Fitting a nanobody to a helical face of RelE

A helix that mixes greasy and charged side chains sets a binder an awkward chemical problem: covering the hydrocarbon without leaving the charges stranded, with neither water nor a partner. The site here, on the mRNA interferase RelE/StbE from Nitrosomonas, was such a surface, mostly helical with a short stretch of strand alongside. Every structure and binding outcome below was computed, and none was measured.

The target sequence: MTYSVSIKQSALKSLKNIAHEDRLRIIAAIDQLKVSPTAGGVLKGEYSGLRRIRIGSYRVVYEIHDKKLTVLVIRIGHRREIYRRI

The starting nanobody: EVQLQASGGGFVQPGGSLRLSCAASGAISGVLAMGWFRQAPGKEREFVSAILLSSSGTHYYADSVKGRFTISRDNSKNTVYLQMNSLRAEDTATYYCAWVDADGPDDFFLYWGQGTQVTVSS

Residues are numbered sequentially along each chain, not by an antibody scheme. All substitutions were in the nanobody, and each round was built on and compared with the running best, initially the starting design.

Round 1. With S29->F and L32->T in CDR1, predicted binding was weaker. The binder's S29 had made no steady contact, while its L32 had rested against target A28. The variant had no reliable pose. A shorter, more polar threonine may have covered that alanine less well, but the new phenylalanine could also have been responsible.

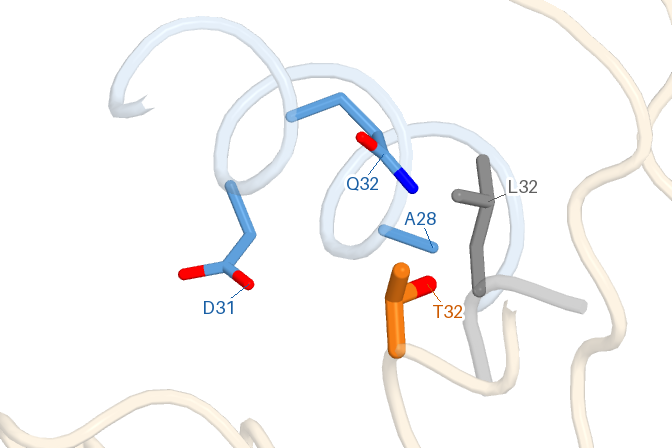
L32->T near target A28, D31 and Q32, with the old side chain in gray, the new one in orange and target residues in blue. In every panel, a dashed line is a polar contact in that particular model; some don't hold up in repeat predictions, and the text doesn't count them.

Round 2. The CDR2 pair L52->G and L53->A was strongly favored by the calculation and became the running best. Binder L52 had lain across target I27, A28 and D31, whereas glycine only grazed D31. Binder position 53, previously idle, now made a backbone hydrogen bond to D31. Elsewhere, binder A33 met target A28, and framework E46 and F47 gained contacts with target H20, although binder V100 lost target R25. Shedding bulk probably let the loop settle closer and offer the aspartate a polar partner.

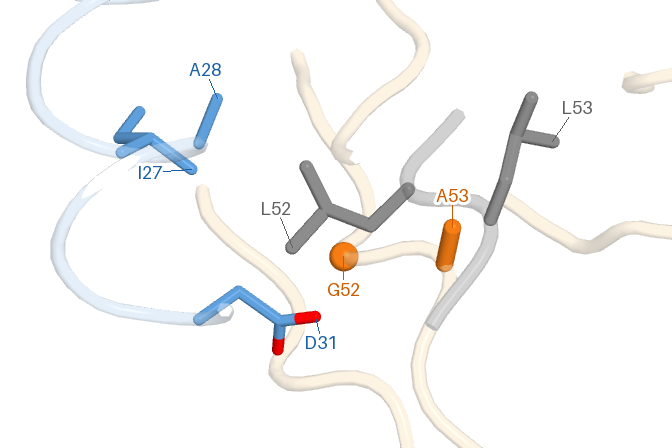
L52->G and L53->A beside target I27, A28 and D31.

Round 3. Combining L32->T in CDR1 with T58->R in CDR2 made predicted binding much weaker. Binder L32 had touched target A28, and binder T58 had hydrogen-bonded to target K34. No dependable pose emerged. Arginine would have brought a positive charge close to that lysine, a plausible cost that could not be separated from losing the leucine.

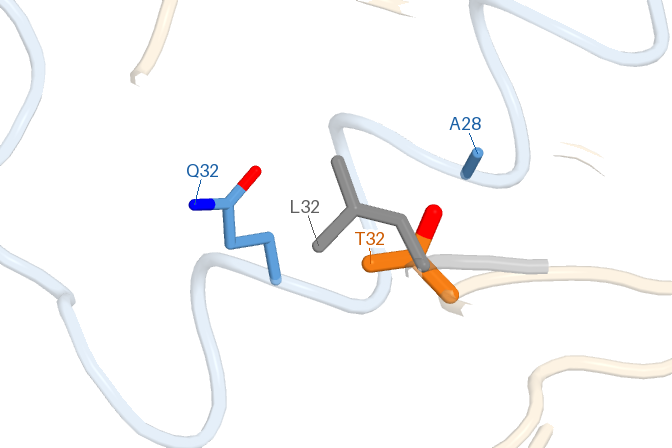
L32->T with target A28 and Q32.

Round 4. The calculation strongly disfavored S54->G in CDR2 with L110->V in CDR3. Binder S54 had held target D31 through both backbone and side chain, and binder L110 had leaned on target E21 and R25. The variant's placement was uncertain. Glycine removed a hydroxyl suited to the carboxylate, and valine had less reach toward the hydrocarbon stems of the charged residues, so either could have mattered.

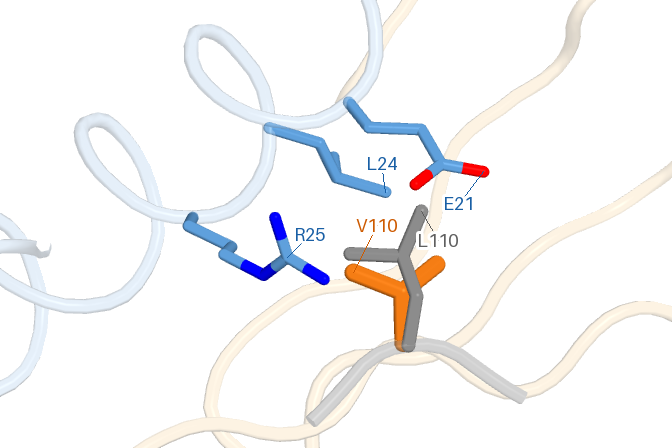
L110->V next to target E21, L24 and R25.

Round 5. A design carrying A50->F in CDR2 and L110->T in CDR3 was predicted to bind far more weakly. The binder's small A50 had sat against target I27, where a phenyl ring may not have fitted. Threonine also offered less nonpolar surface than leucine for target E21 and R25. Without a credible pose, both explanations remained inferences.

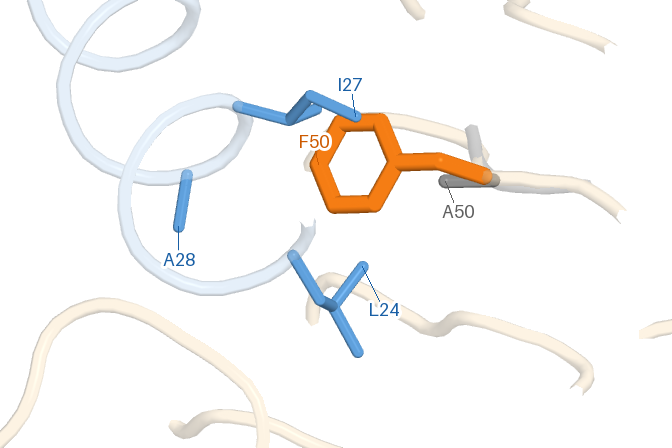
A50->F near target L24, I27 and A28, with the variant overlaid on the earlier pose.

Round 6. A50->Y in CDR2 with F108->Y in CDR3 was heavily disfavored by the calculation. Binder F108 had covered target R25, A28, A29 and I55, with a backbone hydrogen bond to R25. The model could not place the variant reliably. Tyrosine kept the ring at 108, but at 50 it was a large addition beside target I27, making crowding there the likelier problem.

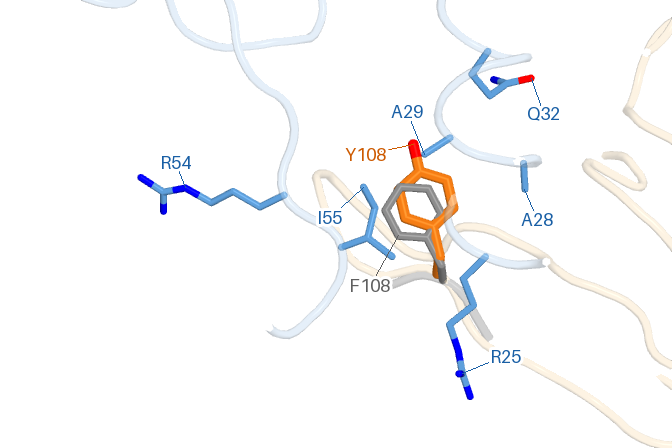
F108->Y among target R25, A28, A29, Q32, R54 and I55.

Round 7. Predicted binding was far weaker after L32->N and G35->R, both in CDR1. Asparagine put a polar amide where leucine had met target A28. Binder G35 had just brushed target L24, and a long, charged arginine would be hard to house beside that greasy residue. No trustworthy pose was available to distinguish the effects.

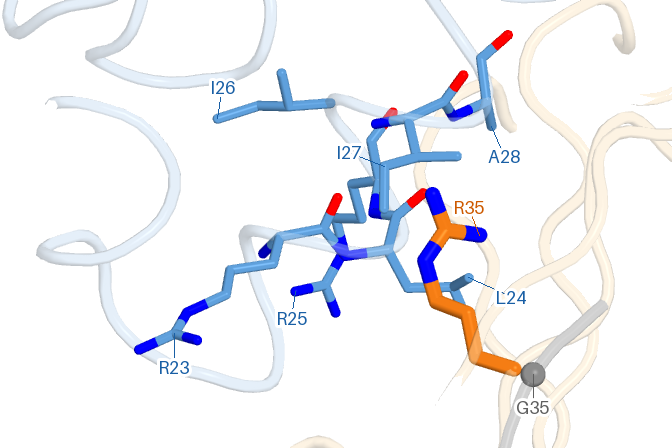
G35->R beside target R23 through A28, with the variant superimposed on the earlier pose.

Round 8. With D103->R and F108->Y in CDR3, the design was predicted to bind more tightly and became the running best. Binder position 103 had no steady target contact before or after. Y108 kept the backbone hydrogen bond to target R25 and the packing against R25, A29 and I55, but lost A28. These contacts did not explain the gain. Tyrosine was evidently acceptable here, which pointed further toward A50->Y as the trouble in round 6.

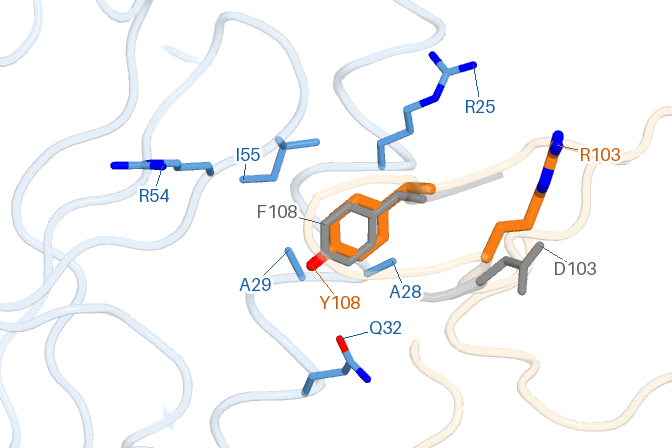
F108->Y and D103->R, shown with target R25, A28, A29, Q32, R54 and I55.

Round 9. L32->T and T58->R, applied to this newer design, were strongly disfavored by the calculation. This time there was a pose to inspect. Binder T32 only skimmed target A28 and D31, where leucine had packed against A28. Binder R58 lay against target I7, and the threonine's hydrogen bond to target K34 was gone. Both losses could have contributed.

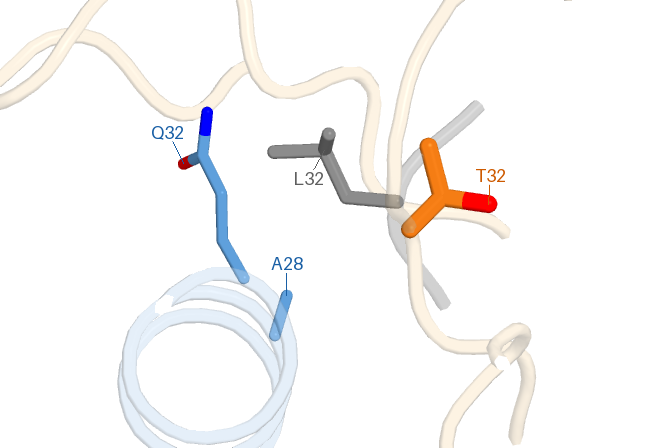
L32->T alongside target A28 and Q32.

Round 10. Predicted binding was stronger with D101->I and D107->P in CDR3, and both were carried forward. Neither position steadily touched the target before or after. Elsewhere, binder T58 gained a backbone hydrogen bond to target D31, and framework Y60 reached target L12 and L15. Binder L32 lost its packing on target A28, as did binder D106 on target R54. Removing negative charge or stiffening the loop with proline may have shifted the fit indirectly.

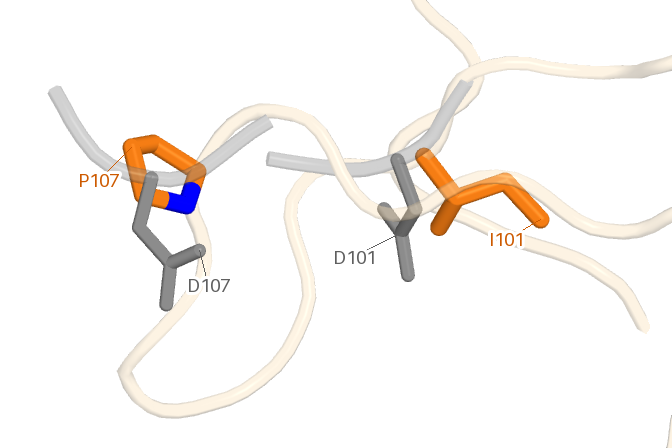
D101->I and D107->P, with no target residue close enough to be drawn.

Round 11. The calculation favored T58->L in CDR2 with Y108->W in CDR3, giving a new running best. Binder L58 gave up threonine's side-chain hydrogen bond to target D31 but kept the backbone one, and packed against target I30, D31 and K34. W108 retained tyrosine's contacts, added target A28 and I53, and hydrogen-bonded to the backbone of target R54. Binder L32 lost contact with target Q32. Both new residues plausibly helped by covering more nonpolar surface, with the indole also offering an NH donor to the strand.

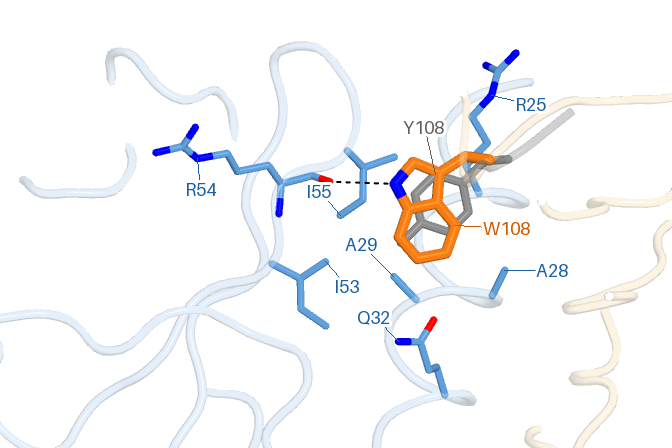
Y108->W with target R25, A28, A29, Q32, I53, R54 and I55.

Round 12. L32->R in CDR1 and A98->S in CDR3 left predicted binding about the same, and neither was kept. Binder L32 by now only grazed target A28 and D31, while arginine rested on target Q32. Binder S98 brushed target L24 as alanine had, and binder W108 lost target I53. Position 32 therefore did not seem to require leucine at this stage.

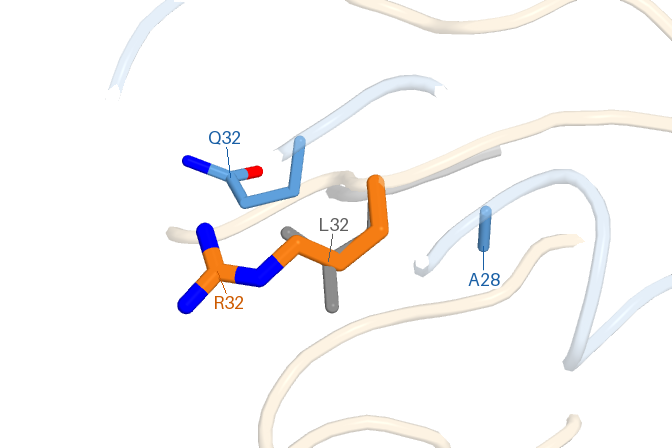
L32->R near target A28 and Q32.

Round 13. A33->I in CDR1 together with G57->K in CDR2 gave much weaker predicted binding and no convincing pose. Binder A33 had met target A28, methyl against methyl, probably leaving little room for isoleucine. Binder G57 had lightly touched target D31 and K34. Lysine there could have been repelled by K34 or strained a loop shape that suited glycine.

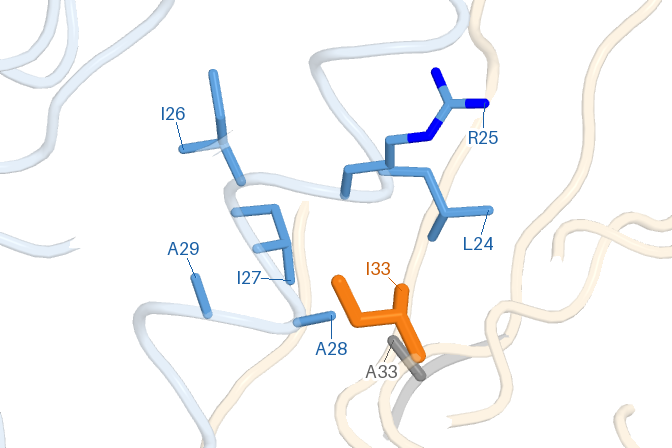
A33->I beside target L24 through A29, with the variant placed on the earlier pose.

Round 14. The variant with A50->F in CDR2 and A98->Y in CDR3 was predicted to bind much more weakly. Rings replaced the binder's methyl groups against target I27 and near target L24, and no reliable pose resulted. Every design with an aromatic residue at 50 had fared badly, consistent with a tight space, though each also carried another substitution.

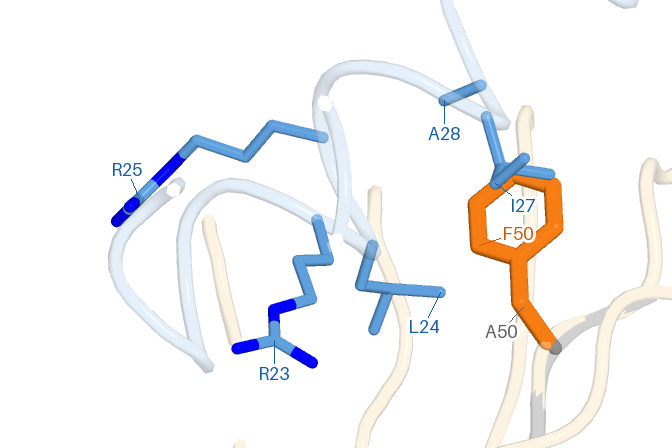
A50->F by target R23, L24, R25, I27 and A28, with the variant overlaid on the earlier pose.

Round 15. Pairing A33->V with G57->K was strongly disfavored by the calculation, and the binder's placement was unresolved. Even valine may have been too bulky against target A28. However, the lysine near target D31 and K34 was shared with round 13 and could alone have accounted for both results.

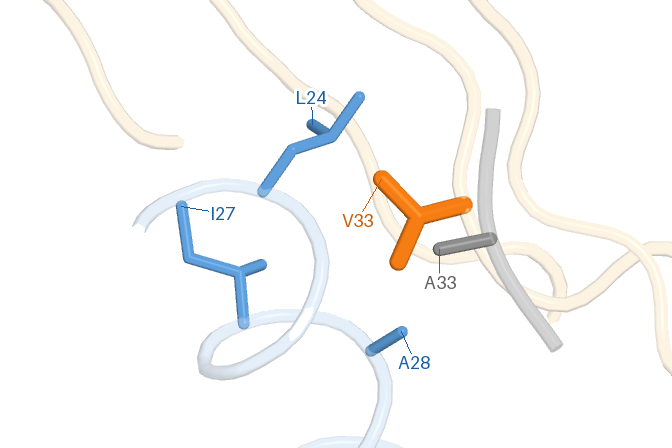
A33->V near target L24, I27 and A28.

Round 16. With G52->N in CDR2 and L110->F in CDR3, predicted binding was far weaker. Asparagine restored bulk where the binder's glycine had just reached target D31. Phenylalanine put a rigid ring where leucine had fitted against target E21, L24 and R25. Either might have disturbed the fit, but there was no dependable pose to show how.

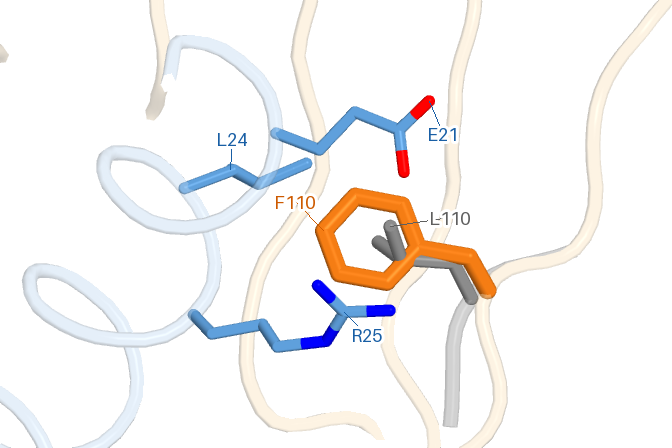
L110->F against target E21, L24 and R25, with the variant superimposed on the earlier pose.

The best design overall came from round 11 and carried L52->G, L53->A, T58->L, D101->I, D103->R, D107->P and F108->W. It was predicted to bind far more tightly than the start, with a confidently modelled interface.

The final sequence: EVQLQASGGGFVQPGGSLRLSCAASGAISGVLAMGWFRQAPGKEREFVSAIGASSSGLHYYADSVKGRFTISRDNSKNTVYLQMNSLRAEDTATYYCAWVIARGPDPWFLYWGQGTQVTVSS

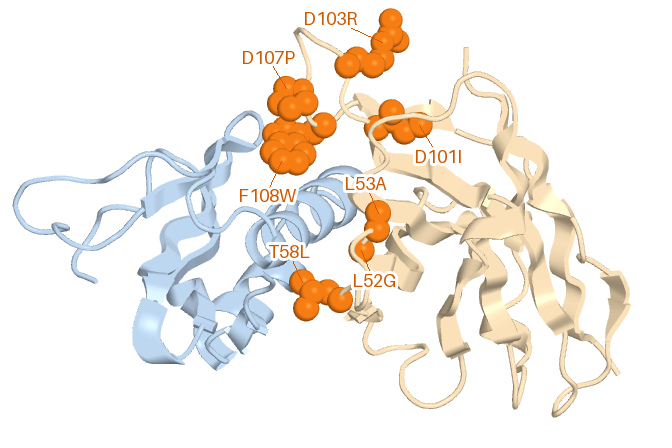
The final complex, with the target in pale blue, the binder in pale orange and side chains that differ from the start as orange spheres.

Since substitutions came in pairs, the lessons for single positions are inferences. The predictions favored a binder that stayed small against the middle of the target helix, with A33 at target A28, A50 at target I27, and G52 and A53 near target D31. That aspartate took hydrogen bonds from the CDR2 backbone and the hydroxyl of binder S54.

Larger side chains were favored around this center: leucine at 58 over target I30 and K34, tryptophan at 108 bridging the helix and target I53 to I55, and leucine at 110 against target E21, L24 and R25. The unchanged framework also contributed, with F37 and F47 at target H20 and L24, Y60 at target L12, L15 and I27, and D63 in a salt bridge with target K16.

The calculations argued against designs with added bulk at binder positions 33, 35, 50 or 52, positive charge at 57 or 58 near target K34, or replacements for S54 and L110. What they favored for this target was a close-fitting center, polar partners for D31 and broad nonpolar contact on either side.